Substitutions in a nanobody designed against a bacterial Xcc1710-like domain-containing protein

Target, Xcc1710-like domain-containing protein: MKFSVVDQSNGYTIQGYTDNSVTVNGTVFSKSLVVMAERVIPDWRPDSFQALQETDFAAFVDLRPDLVVLGTGQQQRFPDPQLYRALIEAGIGIEVMTTPAACRTYNILTSEGRRVISALLFS

Starting nanobody (numbered sequentially, not by an antibody scheme): QVKLQESGGGLVQPGESLTLSCAVSVRLDSELIMGWYRQAPGKQREMVASITARGVTIYLDSVKGRFTVSRDNTKNTVKLQMNSLKPEDTAIYYCNAYNIFSSDANNYWGQGTQVTVSS

Computed backbone of the complex, before any changes:
């Protein structure tokens, strides 16, 4: 396990990860998912970076996060900015990074009381 | 589970307007992103307009300023107002519902309504 910090009192946290999975509150997920303090979405629609669509990001606007963190797998890959223009127009920040980095960033910011959506891809 | 029925298609002249309507079998509250897609013969289906539950809209660049998507949660309907229609807008238009919180069945499609703009 590459990450072991746990704070179960603050909702869902990411307890660890491998190259192809994350562990959230004791459950292992190996398909694309979204993690928030209040909820895990275990079957996030895009199963790969290439499958990302504009509506995937627009769906986050109504959740009113402080920040969206996109984990793009083992390599950082930058989506076309037009895909997340709904976030930009709503004044919601997006950070793009590798999935391991997204897991660590989510845990840190959530422990600080930020409303963070982590959207995690593995391929 | 979610059933979508489009109406309002037809044949129009360039520059005219048309309003598409989509009746939705479930309440248009909290979780559904509604959208209009179109498919012209020999082309891939493309997103034309989408509207979130809280009213955030996204448009295809070529229709921006001419088309307006709206939703009426009390009538469970979604509308696409299409102004200044051009022959290249000719397509079958599909209503779509997307629910990020549903499991694998998070995209629902209507059967489509034809819009034809004379050339």
């Amino acid at each position: 396990m590459k990450f072991s910090v746990v704070d179960q009192s603050n909702g869902y946290t990411i307890q660890g990860y491998t190259d192809n999975s994350v562990t959230v509150n004791g459950t292992v997920f190996s398909k694309s998912l979204v993690v928030m303090a209040e909820r895990v979405i275990p079957d996030w629609r895009p199963d790969s970076f290439q499958a990302l669509q504009e509506t995937d990001f627009a769906a986050f606007v109504d959740l009113r996060p402080d920040l969206v963190v996109l984990g793009t797998g083992q390599q950082q890959r930058f989506p076309d900015p037009q895909l997340y223009r709904a976030l930009i127009e709503a004044g919601i920040g997006i950070e793009v990074m590798t999935t391991p980095a997204a897991c660590r960033t989510y845990n840190i910011l959530t422990s600080e009381g930020r409303r963070v959506i982590s959207a995690l891809l593995f391929s | 589970q979610v059933k979508l029925q489009e109406s309002g298609g037809g044949l129009v002249q360039p520059g005219e307007s048309l309003t598409l309507s989509c009746a939705v079998s479930v309440r248009l509250d909290s979780e559904l992103i509604m959208g209009w897609y179109r498919q012209a013969p020999g082309k891939q289906r493309e997103m034309v307009a989408s509207i979130t539950a809280r009213g955030v809209t996204i448009y295809l660049d070529s229709v921006k300023g001419r088309f307006t998507v709206s939703r009426d949660n009390t009538k469970n309907t979604v509308k696409l107002q299409m102004n200044s229609l051009k022959p290249e807008d000719t397509a079958i238009y599909y209503c779509n519902a997307y629910n990020i919180f549903s499991s694998d069945a998070n995209n629902y499609w209507g059967q489509g309504t034809q819009v034809t703009v004379s050339s």

All structures and binding effects are model predictions and may differ from what experiments would show.

1. The first candidate carries T52S in CDR2, where Thr52 rests against target Ala58 and hydrogen-bonds to target Asp62. Checked in silico, it looks like a large downgrade. Ser52 keeps the hydrogen bond but loses the Ala58 contact, and binder Arg54 loses its bond to the Asp62 backbone. The threonine methyl group probably supplies packing and steadies the loop. The starting design remains the current lead.

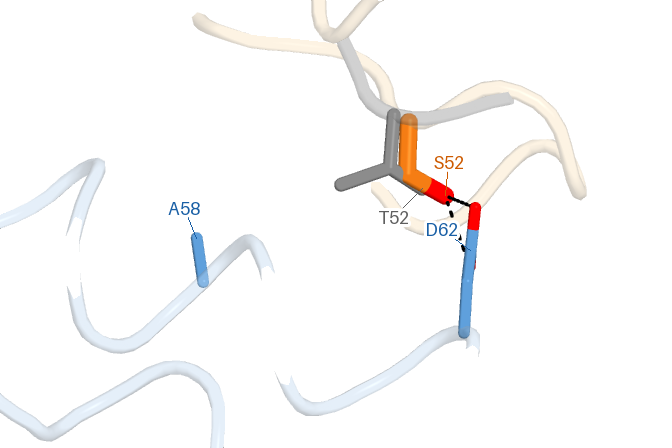
T52S near target Ala58 and Asp62, with the old side chain gray, the new one orange and target residues blue. Dashes in these pictures mark polar contacts in a single prediction; some don't hold up in repeat predictions, and the text doesn't count them.

2. N106E replaces a CDR3 asparagine that only grazes target Asp43 and Arg45. With this substitution, the binder's predicted hold is essentially unchanged. Glu106 finds no lasting contact, even with the oppositely charged Arg45, suggesting that the position is too peripheral to matter. It is not adopted.

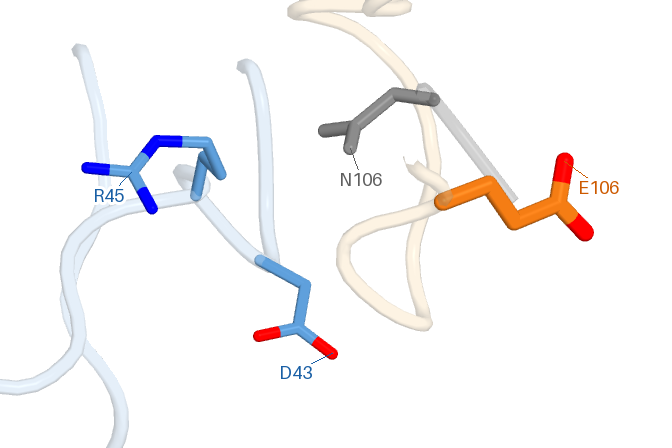
N106E near target Asp43 and Arg45.

3. Y59W enlarges a CDR2 aromatic residue whose backbone hydrogen-bonds to target Arg85. For this variant, the computed strength of binding grows. Trp59 makes the same backbone bond and adds no contact, leaving the gain unexplained. The candidate becomes the current lead.

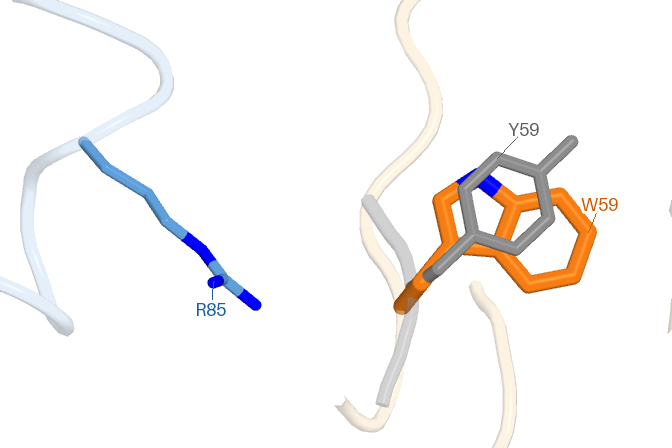
Y59W near target Arg85.

4. I33F alters a CDR1 isoleucine that lies against target Ala59. In this variant, the modelled interaction is weakened. Phe33 reaches target Thr55, Ala58 and Ala59, and binder Asn106 gains a hydrogen bond to the backbone of target Asp43, but binder Thr52 loses its packing against Ala58. The ring may crowd Thr52 at a cost that the added contacts do not repay. Ile33 is retained.

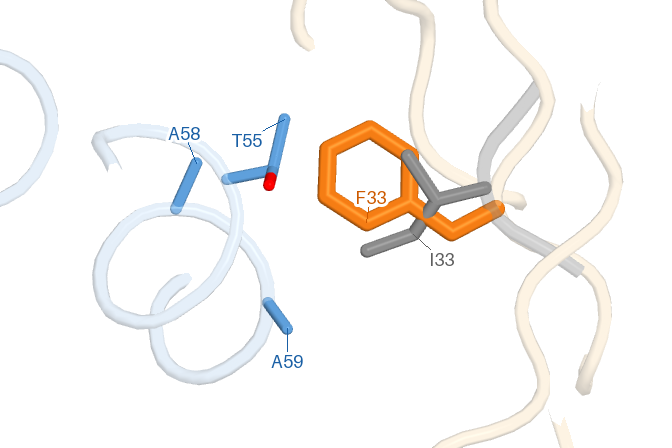
I33F near target Thr55, Ala58 and Ala59.

5. W59A removes the indole ring from the residue whose backbone bonds to target Arg85. In silico, the substitution looks neutral. Ala59 only brushes Arg85, which suggests that neither a large ring nor a steady backbone bond is essential here. The current lead keeps Trp59.

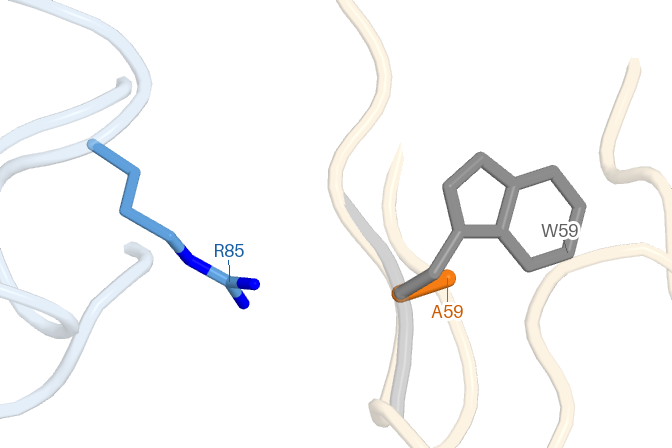
W59A near target Arg85.

6. Y98Q changes a CDR3 tyrosine that leans on target Arg45 and hydrogen-bonds to target Asp56. With Y98Q, the predicted hold on the target tightens. Gln98 instead touches and hydrogen-bonds to target Thr55. Binder Ile100 gains packing against Arg45 and Asp56, while binder Phe101 exchanges its packing against target Arg39 for a backbone hydrogen bond. The slimmer, flexible amide may suit the Thr55 hydroxyl and leave room for CDR3 to settle. Y98Q joins Y59W in the current lead.

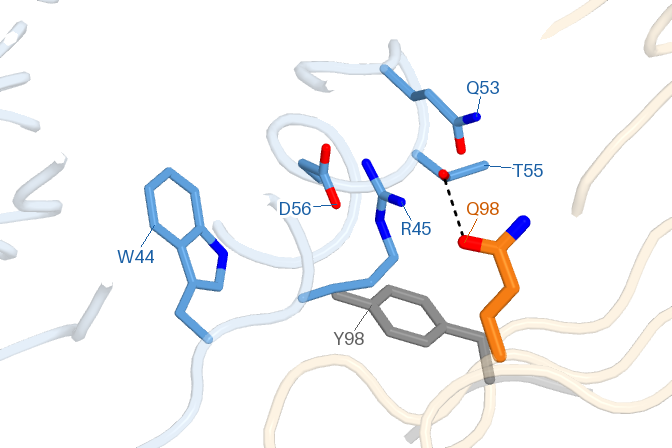
Y98Q among target Trp44, Arg45, Gln53, Thr55 and Asp56.

7. R54L/I100V alters two loops. In CDR2, Arg54 contacts target Asp62, bonds to it through the binder backbone and sits near the like-charged target Arg64. In CDR3, Ile100 touches target Arg45, Asp56 and Ala59. For this variant, predicted binding strength increases. Leu54 preserves the Asp62 contacts, while Val100 nestles against target Arg45, Thr55 and Asp56 and forms a backbone-to-backbone hydrogen bond with Arg45. Relief of charge repulsion and a closer approach of CDR3 are both plausible, but their contributions cannot be separated. Both substitutions are carried forward.

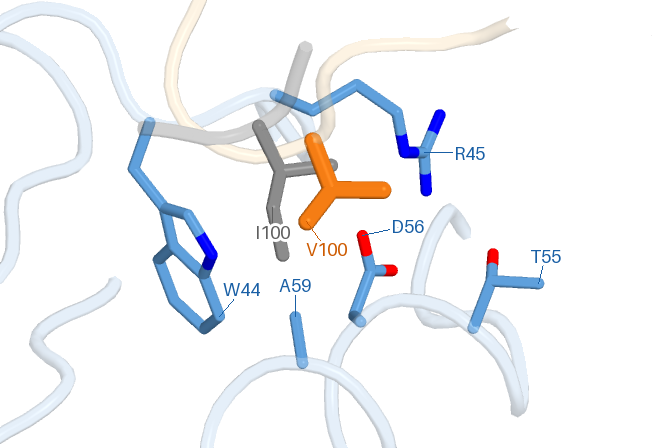
I100V among target Trp44, Arg45, Thr55, Asp56 and Ala59.

8. I58N/S102E replaces Ile58 of CDR2, which lies along target Glu54, Thr55 and Ala58, and Ser102 of CDR3, which skims target Asp43 and Arg45. In this variant, the computed interaction is greatly weakened. Asn58 scarcely reaches the target and Glu102 stays marginal, although binder Gln98 gains a hydrogen bond to target Gln53. Lost nonpolar packing at position 58 is a likely cause, but an acid near Asp43 may also contribute. Neither substitution is kept.

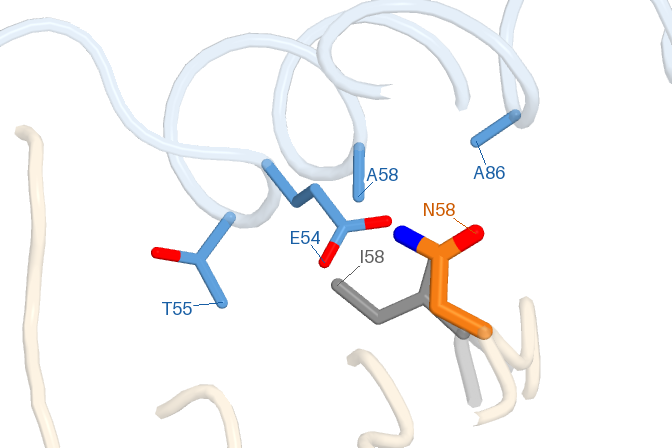
I58N near target Glu54, Thr55, Ala58 and Ala86.

9. E31Y/T52K replaces Glu31 of CDR1, which forms a salt bridge with target Arg39, and Thr52, the partner of target Ala58 and Asp62. Evaluated in silico, the pair looks like a severe downgrade. The binder cannot be placed reliably, so its new contacts are unknown. Tyrosine cannot form the salt bridge, and lysine may be too long for the threonine site despite the nearby acid. The current lead stands.

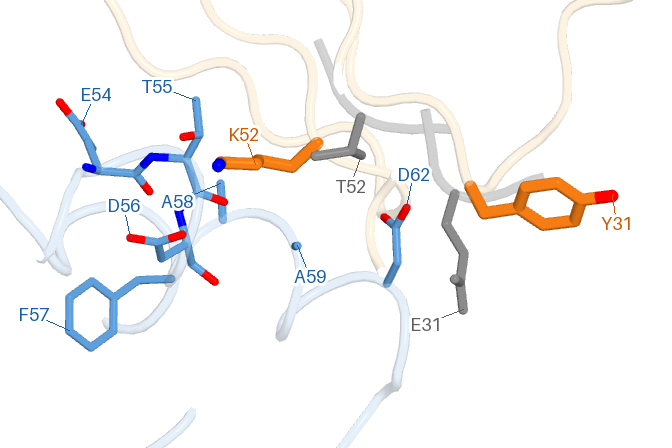
E31Y/T52K laid onto the earlier design's pose, with target Glu54, Thr55, Asp56, Phe57, Ala58, Ala59 and Asp62.

10. S50D changes a CDR2 serine in faint contact with target Thr55. With S50D, the modelled hold loosens sharply, and no dependable binding arrangement emerges. A larger, charged group may be hard to accommodate or hydrate here, so sparse contact does not guarantee tolerance. Ser50 stays.

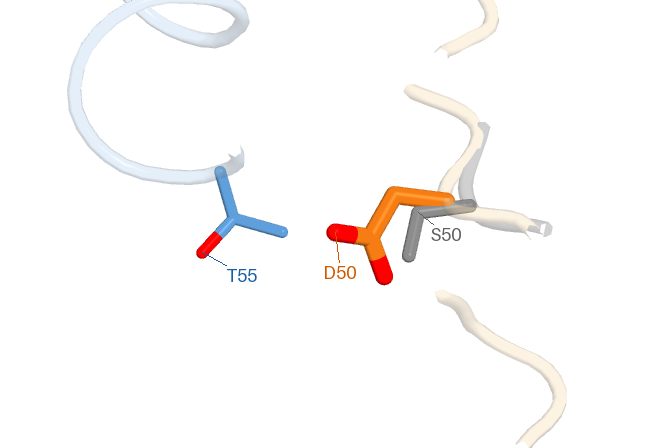
S50D laid onto the earlier design's pose, with target Thr55.

11. S102M puts a long nonpolar side chain in place of the serine bordering target Asp43 and Arg45. For this variant, the predicted strength of binding persists at about the same level. Met102 touches both residues only lightly and apparently finds no surface to bury itself against. It is not adopted.

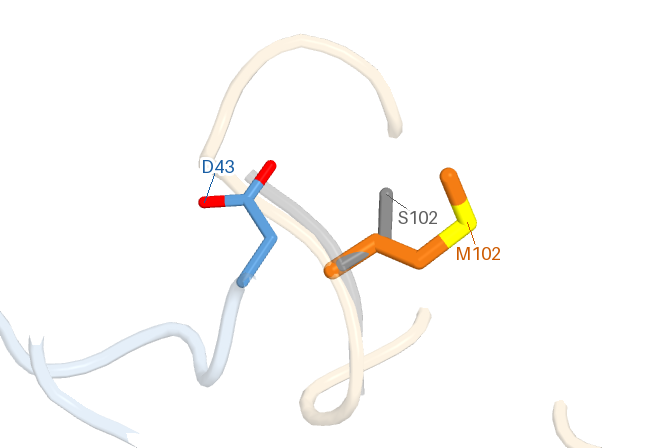
S102M near target Asp43.

12. S102T adds a methyl group to the same lightly engaged serine. In this variant, the modelled interaction is preserved. Thr102 grazes only target Asp43, and its branch seems neither to obstruct nor to help. The current lead is unchanged.

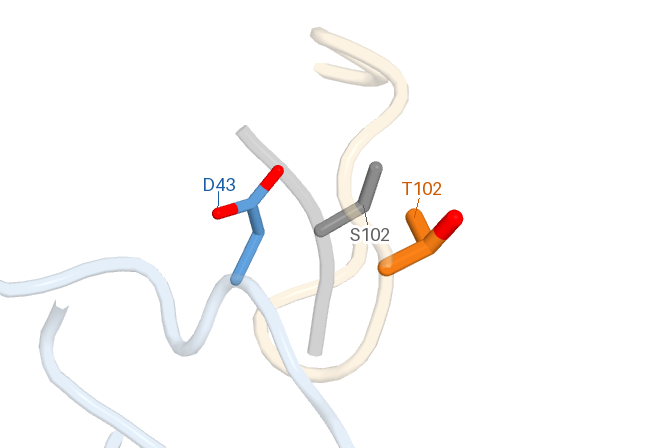
S102T near target Asp43.

13. S102Q places a longer polar side chain at that position, beside target Asp43 and Arg45. In silico, it appears to make little difference. Gln102 has only a glancing contact with Asp43, consistent with an edge position that accepts varied uncharged residues. Ser102 is retained.

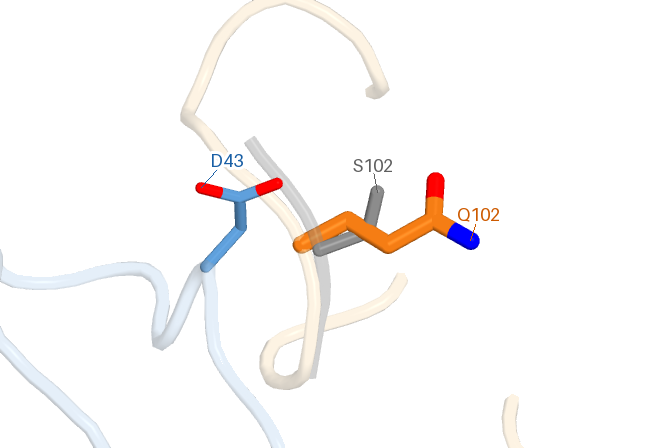
S102Q near target Asp43.

14. T52V/A53Q changes adjacent CDR2 residues that hydrogen-bond to target Asp62, Ala53 doing so through its backbone. Thr52 also touches target Ala58. With this pair, the predicted hold loosens greatly, and the binder's placement becomes uncertain. Valine has the shape of threonine but lacks its hydroxyl, and glutamine may crowd the loop against Asp62. Either could be responsible, and neither is kept.

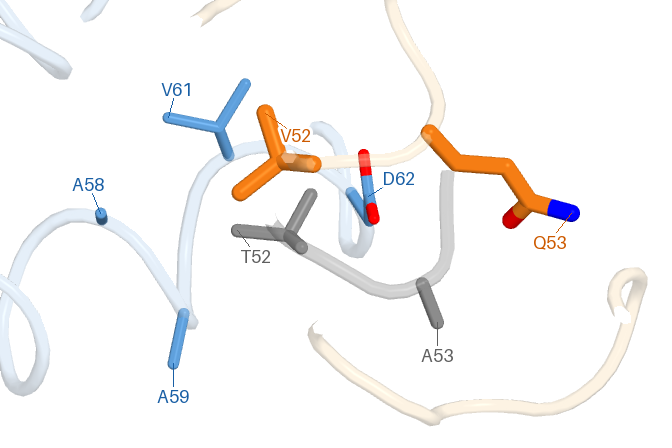
T52V/A53Q near target Ala58, Ala59, Val61 and Asp62.

15. Q98Y/V100I restores the starting CDR3, replacing Gln98, which bonds to target Thr55, and Val100, which contacts target Arg45, Thr55 and Asp56. For this variant, computed binding strength shrinks substantially. Tyr98 again bonds to Asp56, and Ile100 shifts to target Ile41, Trp44, Ala59 and Phe60, giving up the backbone bond with Arg45. Binder Phe101 gains target Arg39 but loses Ala59, binder Glu31 loses its salt bridge, and binder Ile33 parts from Thr55. The bulkier pair seems to reseat CDR3 at the expense of neighbouring contacts. The current lead is retained.

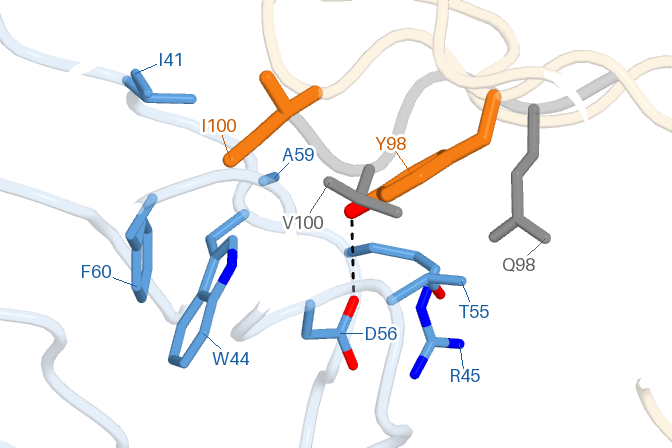
Q98Y/V100I among target Ile41, Trp44, Arg45, Thr55, Asp56, Ala59 and Phe60.

16. I58K introduces a positive charge where Ile58 meets target Glu54, Thr55 and Ala58. In this variant, the predicted interaction is severely weakened, and no trustworthy complex is obtained. Any attraction to Glu54 probably fails to replace the fit of a branched nonpolar side chain, a reading consistent with I58N/S102E. Ile58 stays.

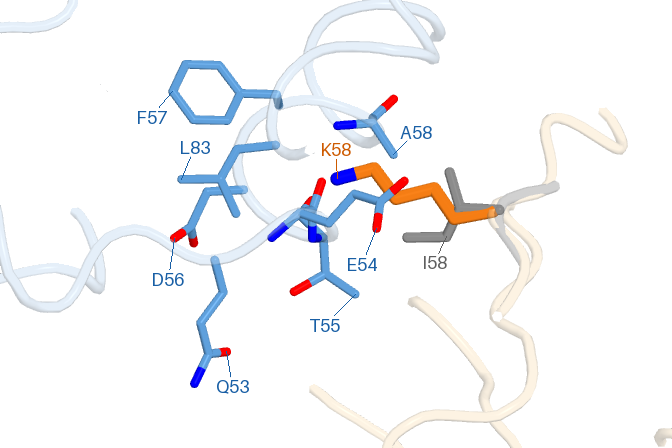
I58K laid onto the earlier design's pose, with target Gln53, Glu54, Thr55, Asp56, Phe57, Ala58 and Leu83.

The best design overall is candidate 7, which carries R54L/Y59W/Y98Q/I100V. It is predicted to bind far better than the starting nanobody, and its interface is modelled with confidence.

Final nanobody: QVKLQESGGGLVQPGESLTLSCAVSVRLDSELIMGWYRQAPGKQREMVASITALGVTIWLDSVKGRFTVSRDNTKNTVKLQMNSLKPEDTAIYYCNAQNVFSSDANNYWGQGTQVTVSS

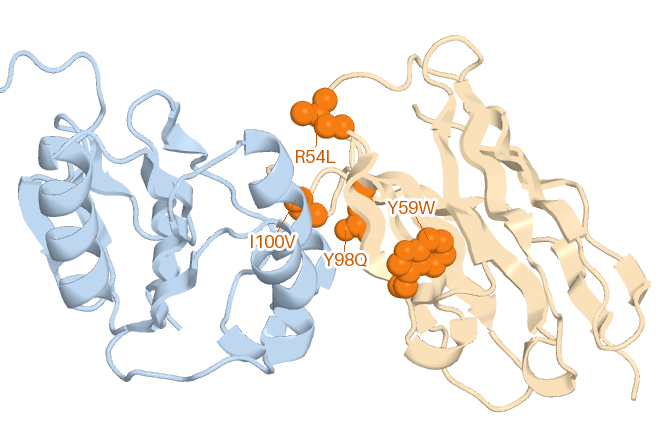
The final complex, with the target pale blue, the binder pale orange and the R54L/Y59W/Y98Q/I100V side chains as orange spheres.

The predictions favor a binder that fits closely along the target's helical stretch from Glu54 to Leu63. In CDR2, this calls for threonine at 52, offering a hydroxyl to target Asp62 and a methyl group to target Ala58, with backbone bonds to Asp62 from positions 53 and 54. The branched nonpolar binder residues Ile33, Val56 and Ile58 cover the same stretch. An uncharged residue at 54 may help near target Arg64, although that substitution is never tested alone.

In CDR3, the predictions favor glutamine at 98 for target Thr55, probably with a compact valine at 100 for backbone pairing with target Arg45. Binder Phe101 then covers the hydrophobic patch of target Ile41, Ala59, Phe60 and Leu63. Around this core, binder Glu31, Asp61 and Lys64 form salt bridges with target Arg39, Arg85 and Glu89, respectively, though their individual value is untested.

Binder position 59 accepts tryptophan or alanine, and position 102 accepts several uncharged residues. The predictions argue against aromatic bulk at binder positions 33 and 98, aspartate at 50, replacement of Thr52, and polar or charged side chains at 58.